A binder for this site has to cover a helical surface on which nonpolar side chains lie among glutamines, an aspartate and the exposed backbone of a short loop. Burying the nonpolar groups is generally favorable, but polar groups that lose their water need new partners. The target is an aspartyl-phosphate phosphatase of the Spo0E family from Bacillaceae, possibly a single domain of the protein.

Target sequence: MLLFKLVQTEKKIMEYQQAMYDLAKASGLNDPHVLSISQKLDKEILFFQKNSINQPKVPKYKPVVRF

Starting minibinder, 94 residues: MLEKMLELVSSRSLSIKEVKFALRFLFRSASIEPGTSESQANKYNALADKVIAAGDNDKAALESIINEAEEVVKNAKEVIKKFVKALRKALNAH

Predicted complex (target, then binder):
Amino acid sequence: MLLFKLVQTEKKIMEYQQAMYDLAKASGLNDPHVLSISQKLDKEILFFQKNSINQPKVPKYKPVVRF
Amino acid sequence: MLEKMLELVSSRSLSIKEVKFALRFLFRSASIEPGTSESQANKYNALADKVIAAGDNDKAALESIINEAEEVVKNAKEVIKKFVKALRKALNAH
Repeated sequence: MLLFKLVQTEKKIMEYQQAMYDLAKASGLNDPHVLSISQKLDKEILFFQKNSINQPKVPKYKPVVRF
Repeated sequence: MLEKMLELVSSRSLSIKEVKFALRFLFRSASIEPGTSESQANKYNALADKVIAAGDNDKAALESIINEAEEVVKNAKEVIKKFVKALRKALNAH
């Protein structure tokens, strides 16, 4: 499901951004692990940007109740 | 997270390669910032692609990218404008 994949991608983006910051703070931006994380982050961001822009807004609320 | 990374890059003496990585981080993160239009996001991602294509120690290429970025971020959030300024300062130290 694209909706769930976008939610998972957003979570990964936040986790990778945090991990990259923590590692850069501890070891510097030249650390090979910083580069590895930045490549994964690019992949997730590009997927998120491409698919969230071209998709209808995700309804966050609005449960459909039928009577 | 942009604020945290801005603080980090502003508090340190960055190599040219580190400026390159920080520019890539900035533009990719800005492209998904809430409230960013599709047009603006495309500009940020184009800038990030140019950063990736630049050589790791190519000061002139990164300076050109920063020149373009200053125009692109003219009306952006304050943290993004400050980030571009901080990275220009870091690059000019070389």

All structures and binding effects here are computed estimates, which only experiments could confirm. Each design is compared with its parent, the best design up to that point, and every substitution is in the binder.

## Design 1: F21Q

Phe21, in the binder's second helix, rests against target Leu29 and Leu35. With glutamine in its place, the design is predicted to bind more tightly and becomes the parent. Gln21 keeps only the Leu29 contact. Farther along the helix, binder Ser31 gains hydrogen bonds to target Gln49, while binder Arg28 and Ile32 give up some packing. Removing the bulky ring may let the helix settle differently.

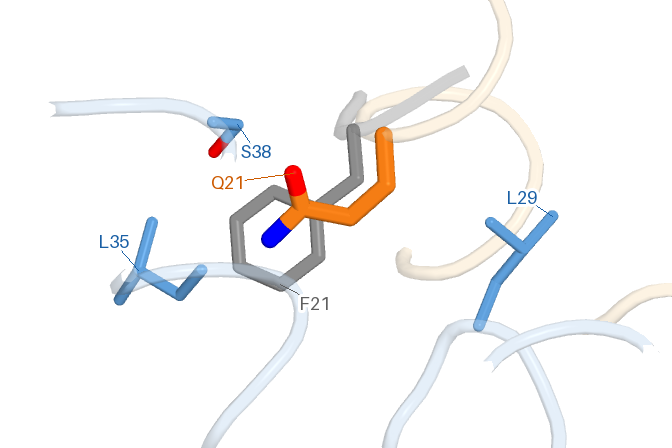
F21Q beside target Leu29, Leu35 and Ser38, with the old side chain gray, the new one orange and the target residues blue. The close-ups each come from a single predicted structure, whose polar contacts are dashed; the text follows the consensus of the predictions, so the two can differ.

## Design 2: A30L

Binder Ala30, also in the second helix, has no steady contact with the target. Leucine leaves the prediction essentially unchanged and is not kept. Although a little packing appears elsewhere, the larger side chain finds no partner itself.

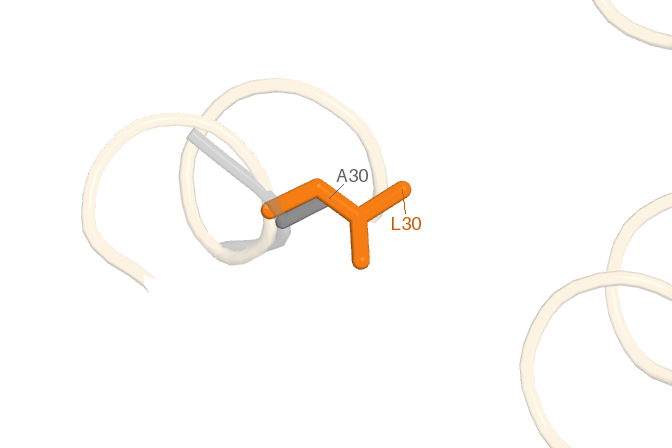
A30L, with no target residue near enough to draw.

## Design 3: L2M

Leu2, in the binder's first helix, makes no lasting target contact. The methionine variant performs about as well in silico, and the parent stays. Met2 likewise remains off the target, and a new contact between binder Met5 and target Met20 brings no evident benefit.

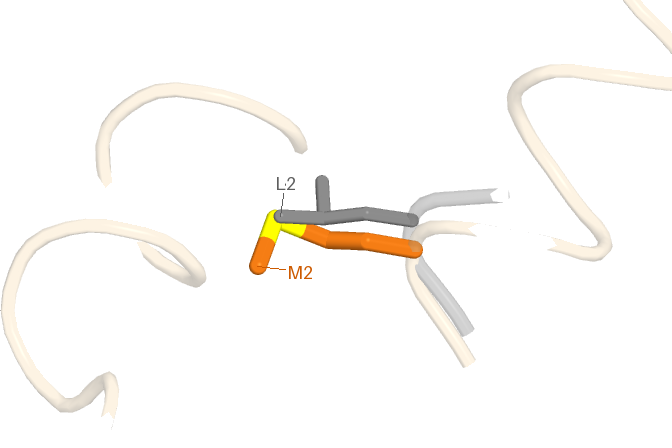
L2M, with no target residue in drawing range.

## Design 4: E18Q

Glu18, in the binder's second helix, lies against target Leu29 and Asn30 and forms a hydrogen bond to the Leu29 backbone. Glutamine is expected to hurt binding and is set aside. It preserves the packing but loses that bond. Since the two side chains are nearly the same size, the carboxylate is probably the better acceptor for this loop's backbone.

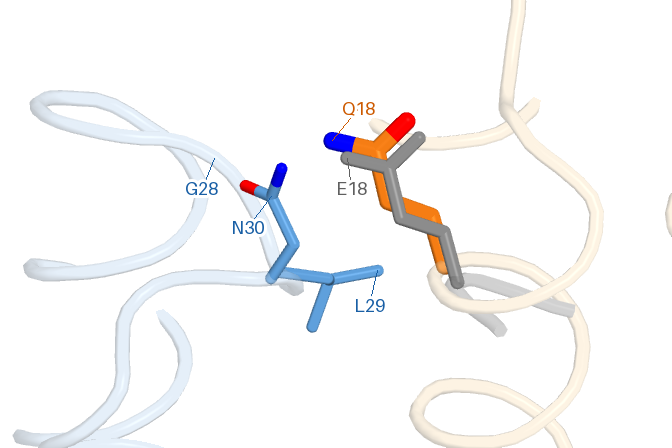
E18Q next to target Gly28, Leu29 and Asn30.

## Design 5: M1Y

The binder's N-terminal Met1 lies across target Gln17, Gln18 and Tyr21. The tyrosine variant comes out behind in the prediction and is dropped. Tyr1 touches both glutamines and adds a hydrogen bond to Gln18, but loses Tyr21, while binder Arg28 leaves target Leu46. A hydrogen bond that competes with water may not repay the lost packing.

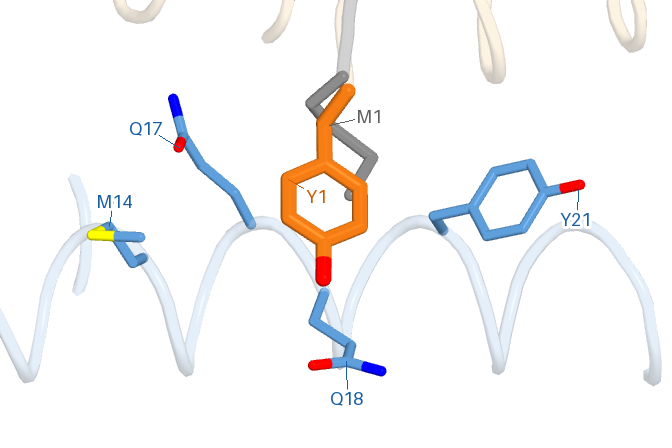
M1Y among target Met14, Gln17, Gln18 and Tyr21.

## Design 6: L8W+E18L+P34V

Leu8, in the binder's first helix, nestles against target Tyr21, Ala24 and Lys25. Binder Glu18 bonds to the target loop, and Pro34, in a binder loop, has no steady partner. The combination is a far poorer predicted binder and is discarded. No reliable bound arrangement emerges. Crowding by tryptophan and loss of the carboxylate are plausible causes, but the substitutions cannot be judged separately.

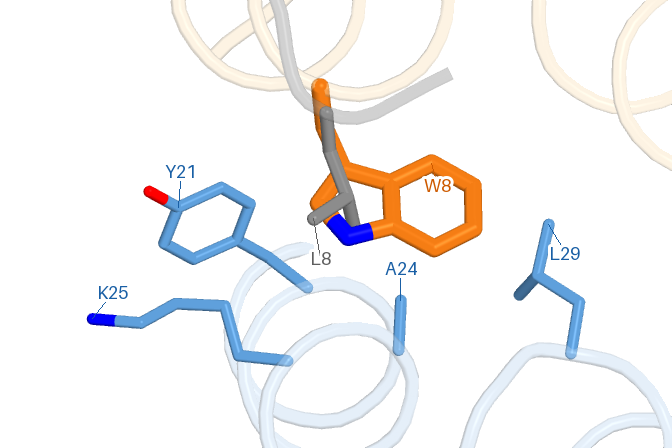
L8W with target Tyr21, Ala24, Lys25 and Leu29.

## Design 7: M5G+S29T+S31L

Met5, in the binder's first helix, touches target Tyr21 and Ala24. In its second helix, Ser29 and Ser31 form hydrogen bonds to target Gln17 and Gln49, respectively. This design underperforms severely in silico, so the parent stands. Gly5 has no steady contact, Thr29 only grazes Gln17, and Leu31 trades hydrogen bonds for packing against target Ile45 and Gln49. Any of these losses could contribute, as could glycine's tendency to destabilize helices.

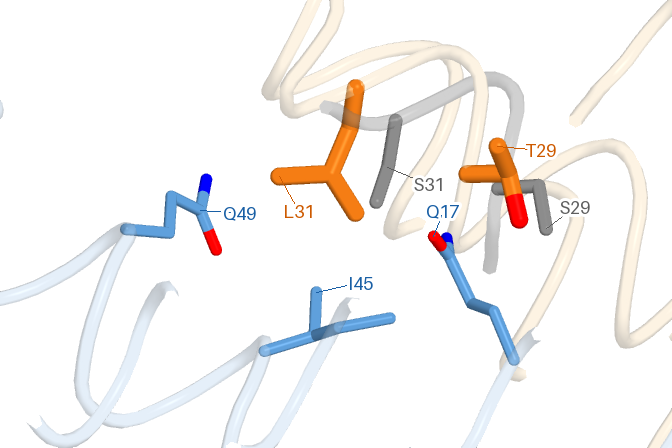
S31L and S29T facing target Gln17, Ile45 and Gln49.

## Design 8: A22V+R24K+E38I

In the binder's second helix, Ala22 brushes target Leu29, while Arg24 touches target Ser38 and forms a salt bridge with Asp42. Binder Glu38, in the third helix, meets target Ile53. The design is predicted to bind more weakly and is not retained. Val22 rests on Leu29 and Ile38 on Ile53. Lys24 bonds to Ser38 and still touches Asp42, but without the salt bridge. Binder Glu18 also shifts its hydrogen bond from the Leu29 backbone to target Asn30. These polar changes may outweigh the added packing.

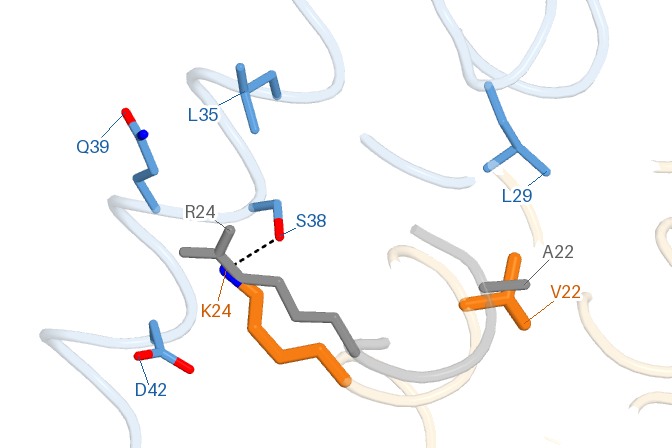
R24K and A22V near target Leu29, Leu35, Ser38, Gln39 and Asp42.

## Design 9: M5I+N45Y+I52K

Binder Met5 sits against target Tyr21 and Ala24. In the binder's third helix, Asn45 forms a hydrogen bond to target Gln49, and Ile52 just reaches target Asp42. The design comes out far behind in the prediction and goes no further. Its placement is too uncertain for contacts to explain the result, though tyrosine may be too large to reproduce asparagine's hydrogen bond.

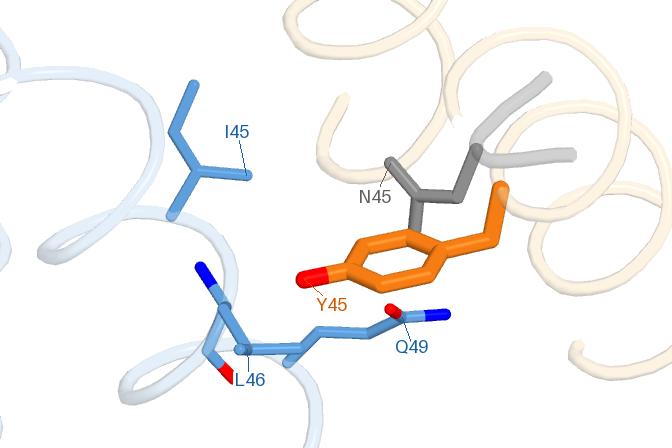
N45Y beside target Ile45, Leu46 and Gln49.

## Design 10: M1Y+K4Y+R24N

Binder Met1 and Lys4 both touch target Tyr21, and binder Arg24 pairs with target Asp42. Together the substitutions are expected to hurt binding greatly, and the parent is kept. The complex cannot be modelled with confidence. M1Y is already unfavorable alone, and short, neutral asparagine cannot form a salt bridge, but each substitution's share is unknown.

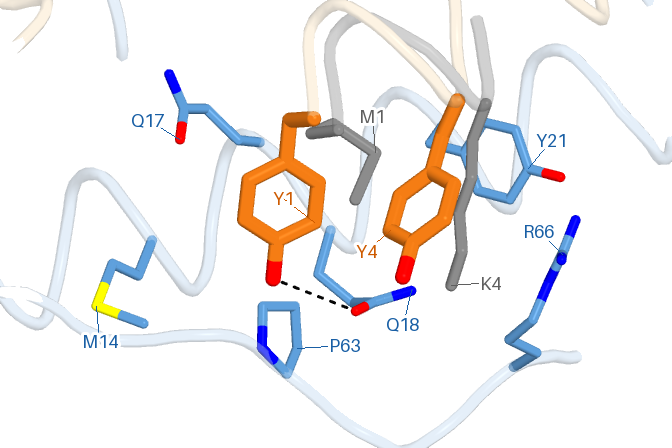
M1Y and K4Y with target residues including Met14, Gln17, Gln18 and Tyr21.

## Design 11: E18R

Arginine reverses the charge of binder Glu18, which bonds to the backbone of target Leu29 and also touches Asn30. The design is predicted to bind much more weakly and is dropped. Arg18 merely skims target Gly28 and Asp31, and binder Glu38 loses touch with target Ile53. Taken with E18Q, this suggests that the loop needs a hydrogen-bond acceptor, which arginine's side chain cannot supply.

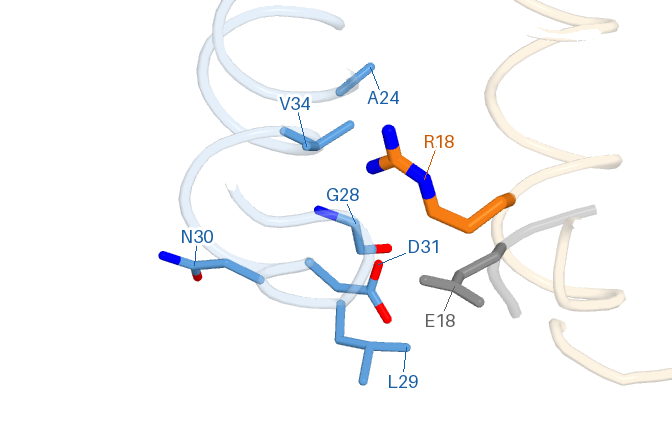
E18R by target Gly28, Leu29, Asn30 and Asp31.

## Design 12: N57D

Asn57 occupies a binder loop and has no stable target contact. The aspartate variant comes out about level in the prediction and is not adopted. Asp57 also lacks a partner, so its charge probably matters little to the interface.

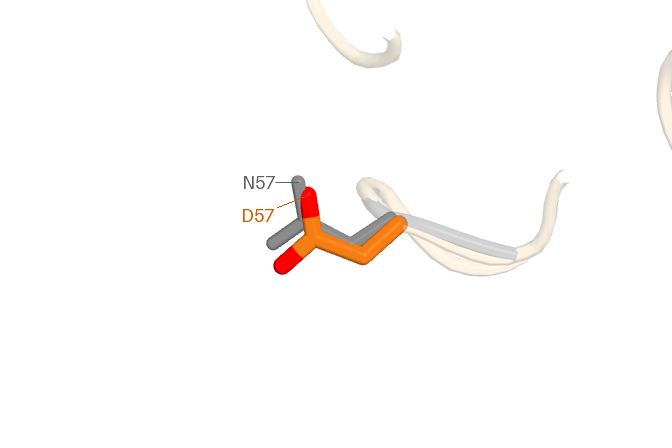
N57D, with no target residue close enough to show.

## Design 13: S29T+A41H+N45V

Binder Ser29 bonds to target Gln17. From the binder's third helix, Ala41 lightly touches target Gln49 and Asn45 bonds to it. The design underperforms in silico, leaving the parent in place. Thr29 keeps its hydrogen bond and His41 leans on Gln49, but Val45 scarcely reaches that residue. Gln49 also loses a backbone hydrogen bond with binder Ser31 and its contact with binder Ile32. The thinner network around this glutamine is a likely cause, though no substitution is isolated.

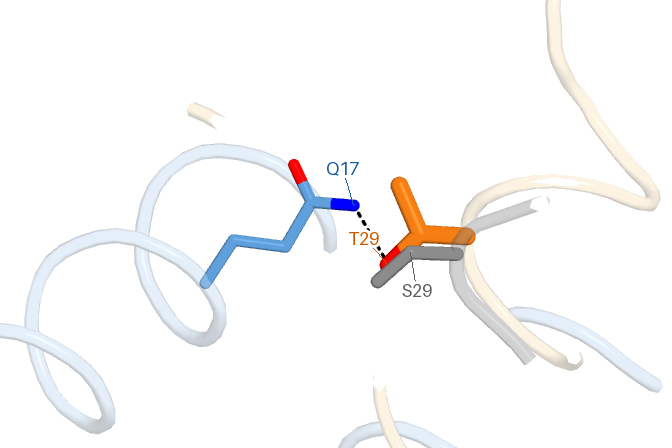
S29T opposite target Gln17.

## Design 14: Q21V

Binder Gln21 lies against target Leu29. The valine variant is a better predicted binder and becomes the parent. Val21 keeps that contact, and nearby binder Arg24 gains a hydrogen bond to target Ser38. A compact nonpolar group plausibly suits leucine better than an amide does, while avoiding the bulk of the original phenylalanine.

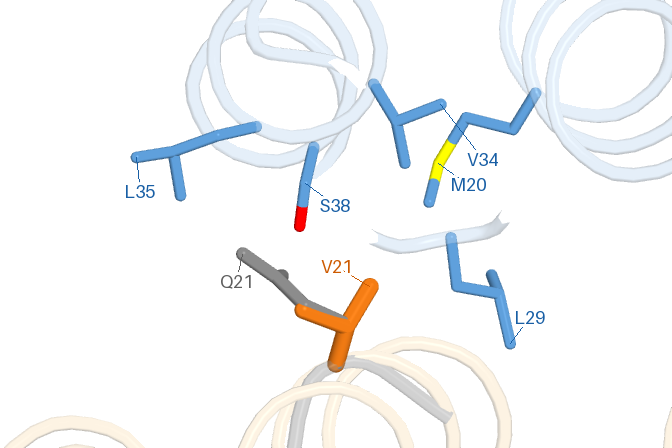
Q21V among target Met20, Leu29, Val34, Leu35 and Ser38.

## Design 15: S64E

Ser64, in the binder's fourth helix, does not steadily engage the target. Glutamate is expected to make little difference and is not carried forward. It gains no contact, as might be anticipated away from the interface.

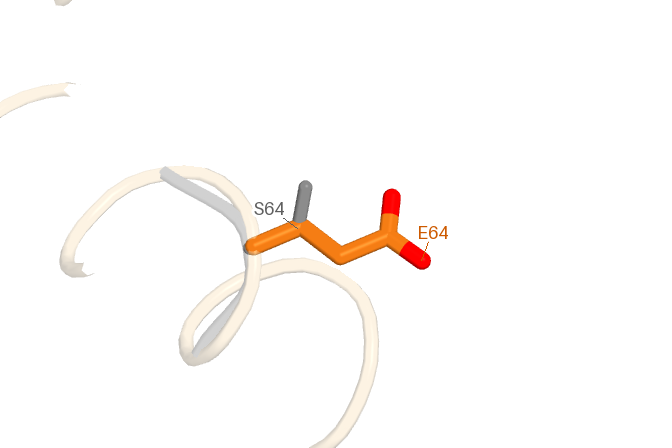
S64E, with no target residue near enough to appear.

## Design 16: A46E

Ala46 follows Asn45 in the binder's third helix but has no regular target partner. With glutamate there, predicted binding is about the same, and the parent is unchanged. Glu46 makes no steady contact either, perhaps because the twist of the helix directs it away.

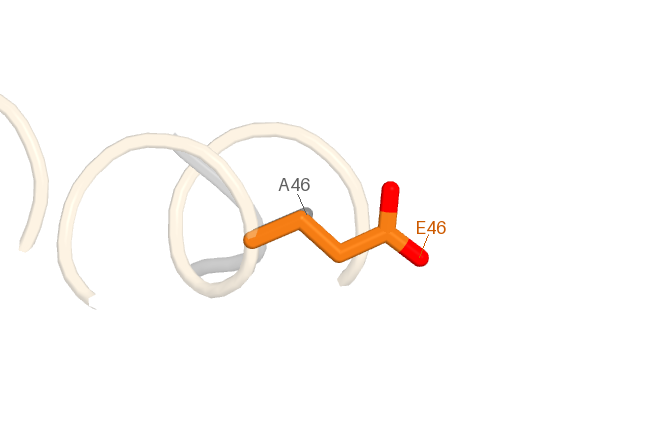
A46E, with no neighboring target residue to draw.

## Design 17: K4Y+V21I+I80K

Binder Lys4 touches target Tyr21, binder Val21 touches target Leu29, and Ile80, in the binder's fifth helix, has no steady target contact. This design outperforms the parent in silico and replaces it. Tyr4 and Ile21 keep the same partners, Lys80 stays off the target, and binder Glu18 gains a hydrogen bond to the backbone of target Asn30. Aromatic contact between the tyrosines or a fuller fit against Leu29 could help, but the credit belongs to the set.

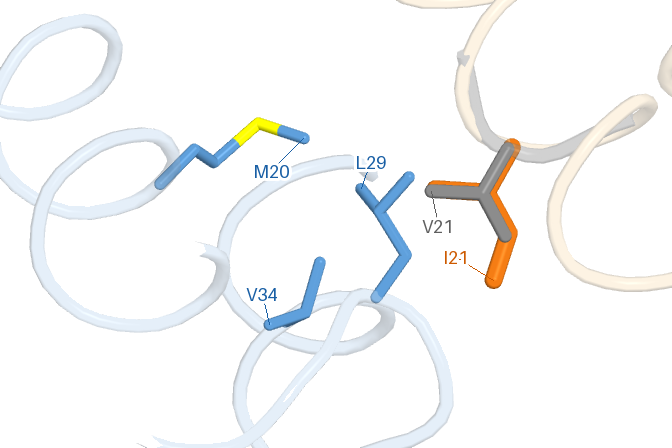
V21I against target Met20, Leu29 and Val34.

## The resulting binder

Design 17 is the best overall. It differs from the start by K4Y+F21I+I80K and is predicted to bind far more tightly, with a confidently modelled interface.

Final sequence: MLEYMLELVSSRSLSIKEVKIALRFLFRSASIEPGTSESQANKYNALADKVIAAGDNDKAALESIINEAEEVVKNAKEVKKKFVKALRKALNAH

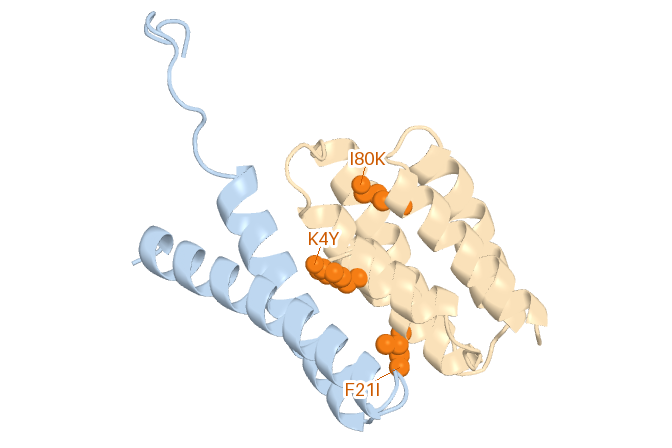
The whole final complex, with the target pale blue, the binder pale orange and the side chains changed by K4Y+F21I+I80K as orange spheres.

The predictions favor a binder that surrounds target Tyr21 with largely nonpolar side chains, here Met1, Tyr4, Met5 and Leu8. At the target loop, they favor a carboxylate at binder position 18 to engage the backbone, and a branched aliphatic residue at position 21 to meet target Leu29. They also favor designs that keep binder Arg24 paired with target Asp42, and small polar residues, Ser29, Ser31 and Asn45, bonded to target Gln17 and Gln49, although this evidence comes from combined substitutions.

Other modelled contacts are never tested by substitution. Binder Arg12 bonds to the target backbone, Arg28 forms another salt bridge with target Asp42, and binder Phe25 and Ile32 supply nonpolar packing.

The predictions argue against glutamine and especially arginine at binder position 18, phenylalanine at 21 and tyrosine at 1, while single substitutions outside the interface change little. Overall, they favor adjusting the fit of nonpolar side chains and avoiding trades of hydrogen bonds or salt bridges for extra packing.